A binder for this site must cover exposed aromatic and aliphatic side chains, satisfy the polar backbone of a loop, and accommodate a surface rich in lysine and arginine, with acidic residues scattered among them. The target is a bacterial RNA polymerase sigma-70 region 4 domain-containing protein, and the starting design is a 93-residue minibinder. All structures and binding outcomes described here are computed predictions, not measurements.

Target sequence: MDWEAKWQKLTPAQRLWLEVFGLQGLPDLDQRKVLSIVDSLPAREARVVRLKYGFEGTSSTLKEIGKKLIRADTGEIGVSKEIARLELKKALHRLKHPRRRKEWEEAKL

Starting binder sequence: HDEDEDDDDDEEYEKLKKDIDVMYEIGMAFYKLYGKNKKYLPDVREIVDLLEKLKKLVEKRADIKEIKELIDELDAIFLKLLDKILDNEDDDQ

This is the structural model for those sequences.
């Protein structure tokens, strides 16, 4: 009866899964194991993923994430949402890599 | 020539049916979540329409290769929708 509500309110791990793997097979996921996979990324990329999908309890928008990132060329805080989006897309691409497939399978409940 | 182990295909069609049923639930959830927004309605409607087509193809035991190709097309449409949603999340339009 409430399964439609569950699908409309996806967990952080499930939202990340959809962004990485698409529509095919949205499993129930162990959030701590998924976070461990995320934390295997370069630190900046891992932080972007954690903030975007709410692994730290509050989901951030790309604009909010951009305000927290440090410019690589100047050291100043703050980048555009477009740069934050590019960092996120880079992270999602790395998470899709076949070498992580076993870890993703082990994260399924 | 159909002596090529049709019994193995029975397992494949059952797996495809299960996968498509899960995808249909997700597609309907997205339709309910985003379908009230004119920016996304055409995309979520297309996704649901393709999933309904996939269900029929599996029931008719259509060519498995053709079913898998349509699933790949559906997945590309879904990922493009997710990109659109991501690109517009912070836009105050």
């Amino acid at each position: 009866m409430d399964w439609e509500a569950k699908w409309q309110k996806l967990t952080p791990a499930q939202r990340l899964w959809l962004e990485v793997f698409g529509l095919q097979g949205l499993p129930d996921l162990d959030q701590r194991k998924v976070l461990s996979i995320v934390d295997s990324l370069p630190a900046r990329e891992a932080r972007v993923v954690r903030l975007k999908y709410g692994f730290e309890g509050t989901s951030s928008t790309l604009k909010e994430i951009g305000k927290k990132l440090i410019r690589a060329d100047t050291g100043e805080i703050g980048v555009s949402k477009e740069i934050a989006r590019l960092e996120l897309k880079k992270a999602l691409h790395r998470l899709k890599h076949p070498r992580r497939r076993k870890e993703w399978e082990e994260a399924k409940l | 020539h159909d002596e090529d182990e049709d019994d193995d295909d029975d397992e494949e069609y059952e797996k495809l049916k299960k996968d498509i049923d899960v995808m249909y639930e997700i597609g309907m959830a997205f339709y309910k979540l985003y379908g009230k927004n004119k920016k996304y309605l055409p995309d979520v409607r297309e996704i649901v329409d393709l999933l309904e087509k996939l269900k029929k193809l599996v029931e008719k035991r259509a060519d498995i290769k053709e079913i898998k190709e349509l699933i790949d097309e559906l997945d590309a449409i879904f990922l493009k929708l997710l990109d659109k949603i991501l690109d517009n999340e912070d836009d105050d339009q």

The first step, p.Asp75Glu in binder helix 3, is level with the starting design by the score. Asp75 hydrogen bonds to target Gln24 and to the backbone of target Leu23, whereas the longer glutamate simply rests against these loop residues. The added packing may offset the lost hydrogen bonds. Aspartate is kept.

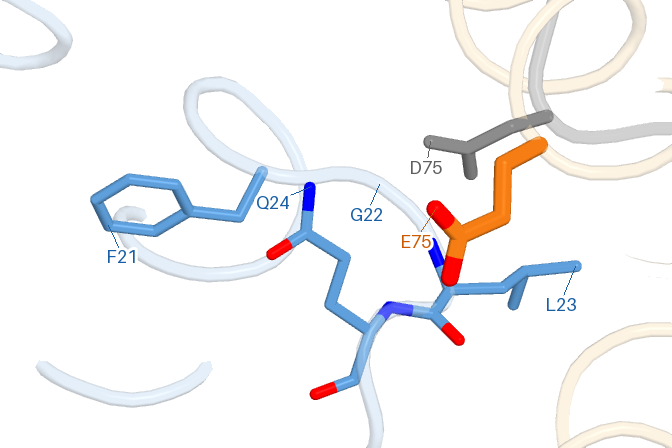
Binder p.Asp75Glu beside target Phe21, Gly22, Leu23 and Gln24, with the old side chain in gray, the new one in orange and target residues in blue. Each close-up shows one of several predicted models, with close polar atoms joined by dashes; the text follows the consensus of the predictions, so the two can differ.

In helix 1, p.Val22Gln is superior by the score and gives the best design so far. Valine only grazes target Leu26, while glutamine lies against it and hydrogen bonds to its backbone. The gain probably arises because a longer side chain ending in an amide can satisfy an exposed loop backbone, which valine's hydrocarbon cannot do.

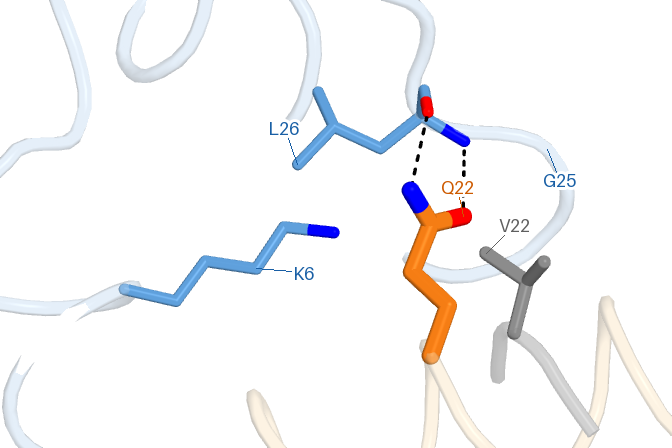
Binder p.Val22Gln with target Lys6, Gly25 and Leu26.

The substitution p.Asp90Gln, in the loop after helix 3, leaves the score essentially unchanged and is not retained. The aspartate's hydrogen bond to the backbone of target Lys63 gives way to a glancing contact with target Lys81. That bond therefore appears to contribute little on balance.

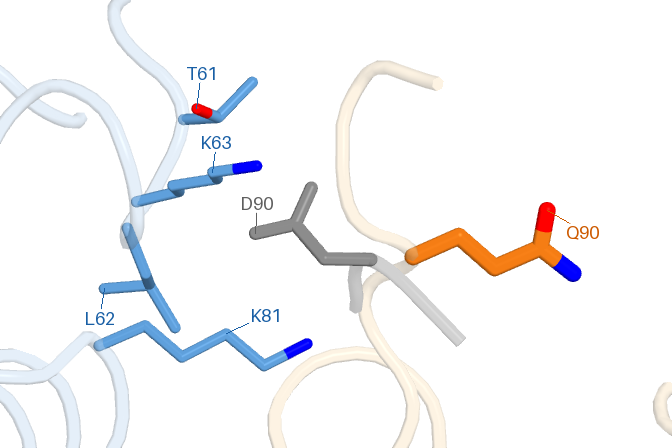
Binder p.Asp90Gln with target Thr61, Leu62, Lys63 and Lys81.

At the neighboring position, p.Glu89Arg is far inferior by the score. Glu89 forms a salt bridge with target Lys52, packs against target Thr61 and Leu62, and makes backbone-mediated hydrogen bonds with target Leu62 and Lys81. Arginine holds no stable contact, and the losses extend as far as the hydrogen bond between binder Gln22 and target Leu26. A positive charge among these lysines probably dislodges an anchor for the whole binder, so Glu89 stays.

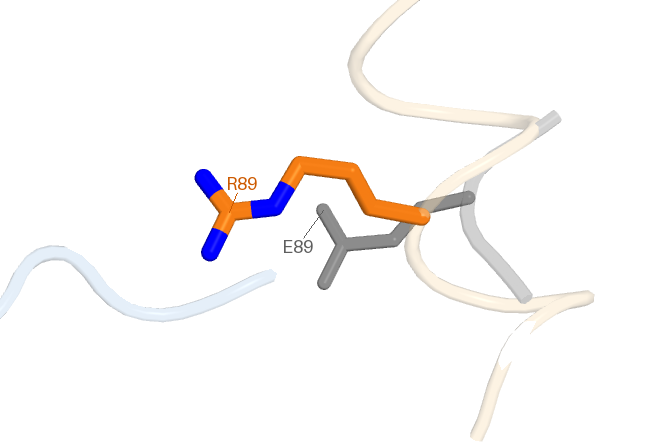
Binder p.Glu89Arg, with the old binder laid onto the new pose and no target residue near enough to be drawn.

With p.Glu25Thr in helix 1, the score matches that of the best design so far. Threonine preserves the contact with target Trp3 and replaces the salt bridge to target Lys6 with simple packing. The ion pair seems dispensable, as is common where water competes for the charges, but the change brings no advantage and is set aside.

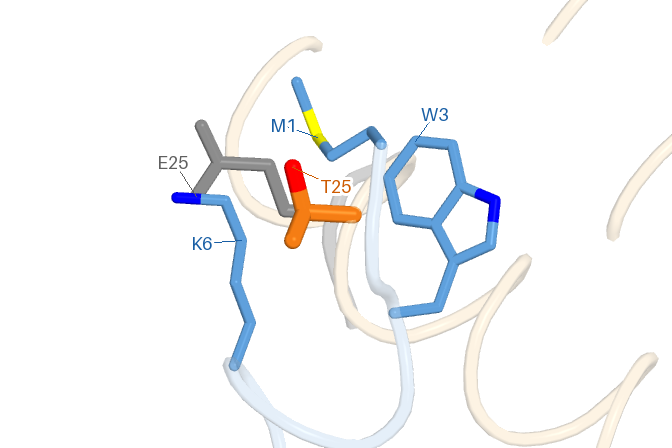
Binder p.Glu25Thr with target Met1, Trp3 and Lys6.

The next step combines p.Ala29Leu and p.Phe30Trp in helix 1 with p.Leu74Glu in helix 3, and the result is inferior by the score. Leu29 meets target Trp3 and Trp7 more fully than alanine does, and Trp30 remains on target Trp7. Glu74 still touches target Leu23, while binder Glu89 loses contact with target Thr61. Placing a carboxylate against a leucine may cost more than the extra packing returns, although the substitutions are not tested separately. None is kept.

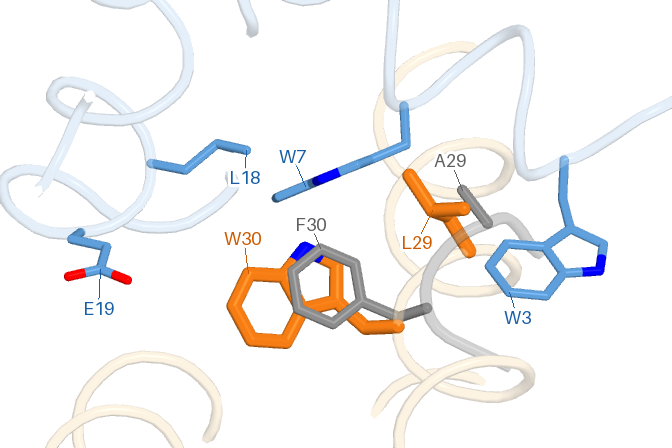
Binder p.Ala29Leu and p.Phe30Trp with target Trp3, Trp7, Leu18 and Glu19.

Lengthening an acidic side chain in the binder's tail, p.Asp91Glu, makes no appreciable difference to the score. Asp91 pairs with target Lys81, whereas glutamate sits near the like charge of target Glu82. This exchange looks unfavorable, so the contacts do not explain the tolerance. Asp91 remains.

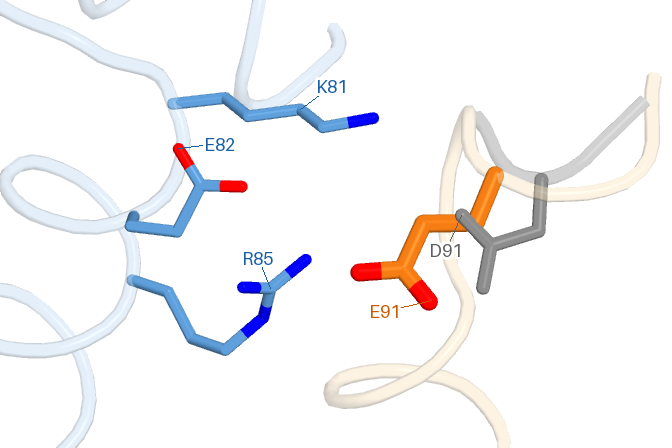
Binder p.Asp91Glu with target Lys81, Glu82 and Arg85.

By the score, p.Leu82Trp in helix 3 is inferior to the best design so far. Leucine lies against target Glu19, and tryptophan keeps that contact while also reaching target Trp7. The contacts alone do not account for the decline, though the bulky indole may fit the space poorly. Leucine is retained.

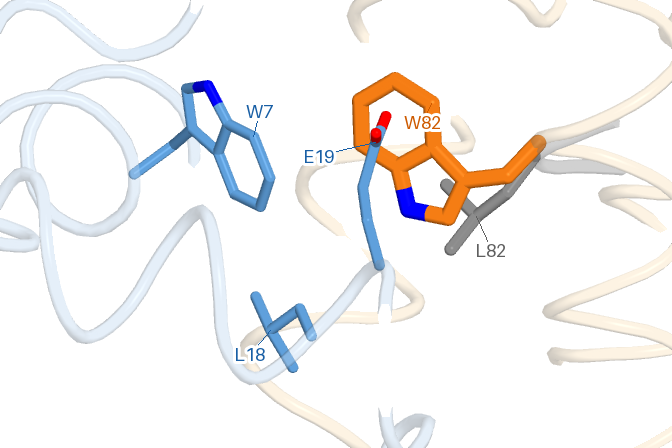
Binder p.Leu82Trp with target Trp7, Leu18 and Glu19.

Back in the tail, p.Asp90Gly proves superior by the score and joins Gln22 in the best design so far. Glycine gives up the hydrogen bond to the backbone of target Lys63 and only brushes target Lys81. Next to it, binder Glu89 loses its packing against target Thr61 but gains a backbone hydrogen bond to target Arg85. Because glutamine also removes the charge at position 90 without benefit, the likelier explanation is that glycine's backbone freedom lets the loop settle more favorably.

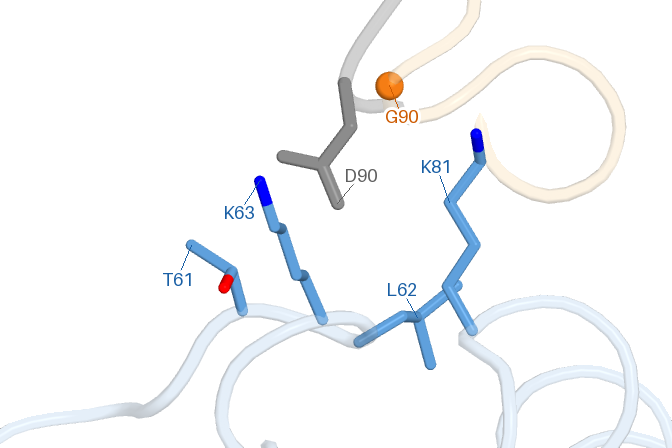
Binder p.Asp90Gly with target Thr61, Leu62, Lys63 and Lys81.

The helix 3 substitution p.Phe78His is far inferior by the score and is discarded. Phenylalanine covers target Gly22 and Leu23, but histidine reaches only Gly22. Binder Asp75 also loses its hydrogen bond to the Leu23 backbone, and helix 1 gives up packing against target Trp3 and Lys6. A smaller, more polar ring appears to be a poor cover for this nonpolar stretch of loop.

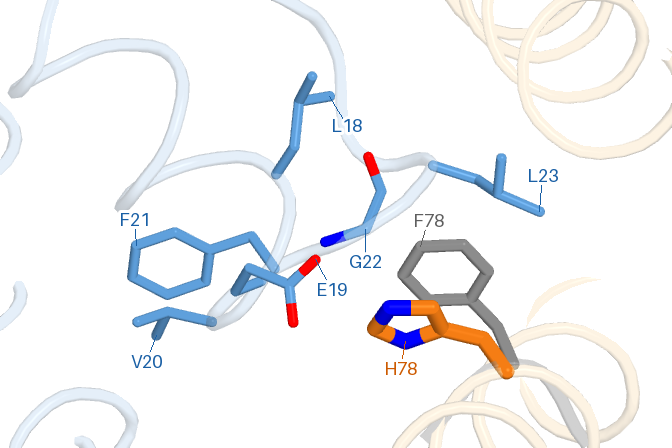
Binder p.Phe78His with target residues Leu18 through Leu23, the old binder laid onto the new pose.

At the same position, p.Phe78Leu is also far inferior by the score. Leucine still touches target Gly22 and Leu23, and binder Ala29 gains contact with target Trp7. However, binder Asp75 loses its hydrogen bond to the backbone of target Gln24, and binder Leu79 separates from target Phe21. Taken with the histidine result, this suggests that neither hydrophobicity nor a ring is enough alone, and that the site favors a large, flat, nonpolar group. Phe78 stays.

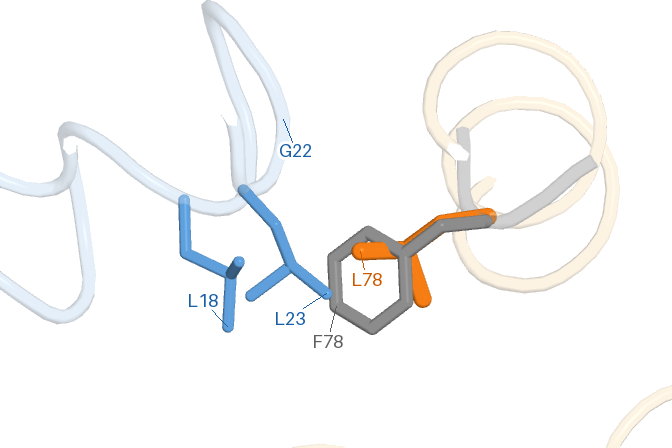
Binder p.Phe78Leu with target Leu18, Gly22 and Leu23.

Together, p.Phe30Met, p.Leu79Glu and p.Asp83Glu yield a design that is far inferior by the score. Met30 maintains the helix 1 contact with target Trp7. In helix 3, Glu79 trades leucine's packing against target Phe21 and Gly22 for a salt bridge with target Lys96, and Glu83 fails to keep the aspartate's salt bridge with target Lys89. Binder Ile26 also leaves target Leu18. Lost nonpolar coverage is a plausible cause, but no single substitution can be blamed, and all are dropped.

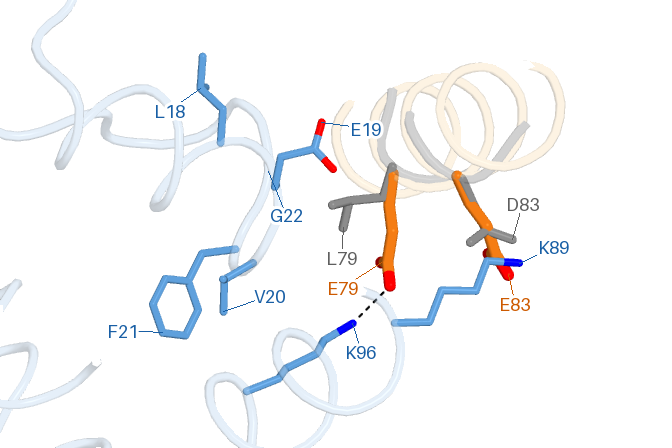
Binder p.Leu79Glu and p.Asp83Glu with target residues including Phe21, Gly22, Lys89 and Lys96.

Near the end of helix 3, p.Leu86Ile ties with the best design so far by the score. Both isomers contact target Leu88 and Lys89 and make a backbone hydrogen bond to target Arg85. Isoleucine adds packing against target Glu19 and Arg85 without evident benefit, suggesting that either aliphatic shape serves here. The substitution is not adopted at this step.

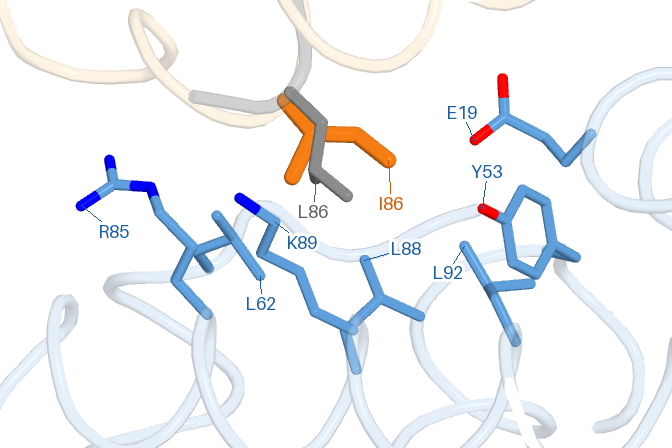
Binder p.Leu86Ile with target residues including Glu19, Arg85, Leu88 and Lys89.

The reversion p.Gln22Val is inferior by the score. The hydrogen bond to the backbone of target Leu26 disappears, and valine finds no lasting contact. New packing of binder Ile26 against target Leu26, and of binder Lys32 against target Glu4, does not make up the difference. This supports the inference that the backbone hydrogen bond is useful, and Gln22 is kept.

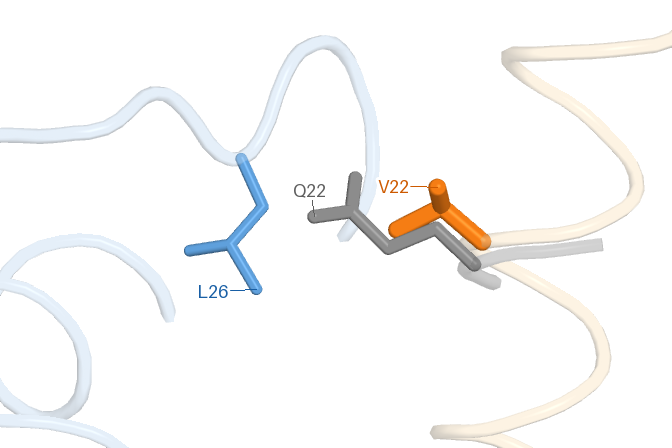
Binder p.Gln22Val with target Leu26.

A step introducing p.Met28Ile, p.Leu79Phe and p.Glu89Gln is far inferior by the score and is not carried forward. Beforehand, Met28 lies against target Trp3, Leu79 against target Phe21 and Gly22, and Glu89 pairs with target Lys52. Afterward, the binder cannot be placed reliably, so new contacts cannot be described. Losing the charge at position 89 would be consistent with the arginine result, but the other substitutions may also contribute.

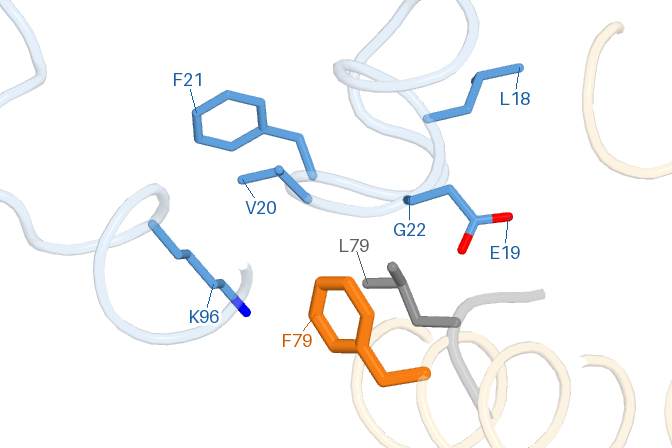
Binder p.Leu79Phe with target residues Leu18 through Gly22 and Lys96.

Within helix 1, the combination of p.Gln22Arg, p.Met28Leu and p.Leu33Phe is inferior by the score. Arginine preserves the hydrogen bond to the backbone of target Leu26, but position 28 loses target Trp3 and position 33 loses target Glu4. Binder Glu25 also stops packing against target Trp3 and Lys6, as does binder Ile26 against target Leu18. The helix seems to sit less snugly, though the responsible substitution is not isolated. The set is rejected.

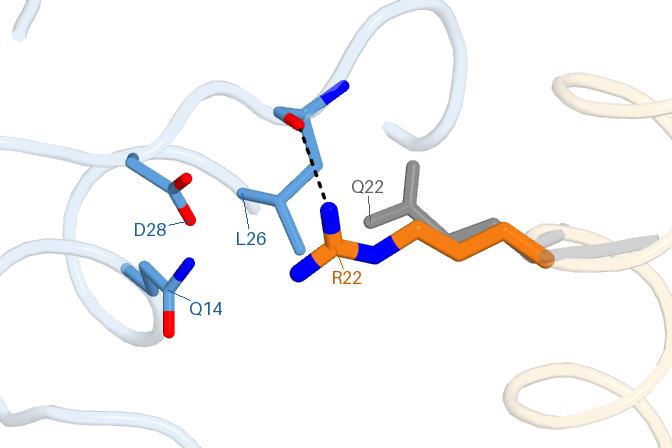
Binder p.Gln22Arg with target Gln14, Leu26 and Asp28.

Combining p.Lys32His in helix 1 with p.Ile71Met and p.Leu86Ile in helix 3 gives a design that is superior by the score, and all are retained. His32 packs against target Trp3, as lysine does, and adds a hydrogen bond to it. Met71 keeps the contact with target Gln24 and adds a backbone hydrogen bond, while Ile86 adds packing against target Arg85. Elsewhere, binder Asp19 gains a hydrogen bond to the backbone of target Gly25, and binder Asp72 gains one to target Gln24. Target Leu23 loses binder Leu74 but gains packing from binder Asp75. Since p.Leu86Ile alone is neutral, the gain probably involves one or both of the other substitutions, or depends on the combination.

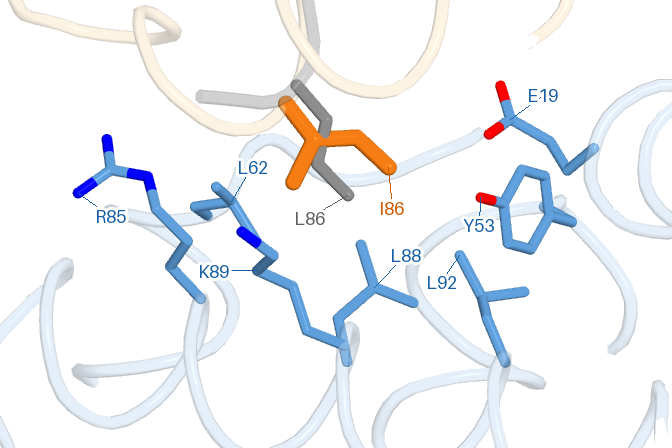
Binder p.Leu86Ile with target residues including Arg85, Leu88, Lys89 and Leu92.

The best design overall carries p.Val22Gln, p.Lys32His, p.Ile71Met, p.Leu86Ile and p.Asp90Gly. It is far superior to the starting design by the score, and its interface is predicted with confidence.

Final binder sequence: HDEDEDDDDDEEYEKLKKDIDQMYEIGMAFYHLYGKNKKYLPDVREIVDLLEKLKKLVEKRADIKEIKELMDELDAIFLKLLDKIIDNEGDDQ

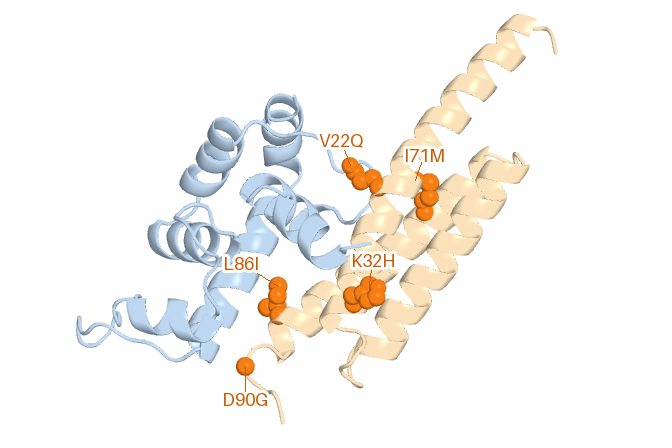
The whole final complex, with the target in pale blue, the binder in pale orange and side chains that differ from the start as orange spheres.

For the target loop from Gly22 to Leu26, the predictions favor a nonpolar cover bordered by hydrogen bonds. Binder Phe78 is the clearest requirement, with neither histidine nor leucine an adequate replacement, and binder Met23, Ile26 and Leu79 complete the packing around this region. At the border, glutamine at binder position 22 is preferred to valine, apparently because it reaches the loop backbone. Binder Asp19, Met71, Asp72 and Asp75 supply further modelled hydrogen bonds. Around target Trp3 and Trp7, the favored design uses binder Met28, Ala29, Phe30, His32 and Leu33, although these positions are varied only in combinations.

On the target's basic surface, the predictions favor glutamate at binder position 89, paired with target Lys52, followed by a flexible glycine at 90, with leucine or isoleucine at 86. Binder positions 25, 75 and 91 tolerate the modest polar substitutions tried. The predictions disfavor reversing the charge at 89, replacing the phenyl ring at 78 with a smaller group, and enlarging Leu82 to tryptophan. Less certainly, they also argue against acidic side chains at the nonpolar positions 74 and 79.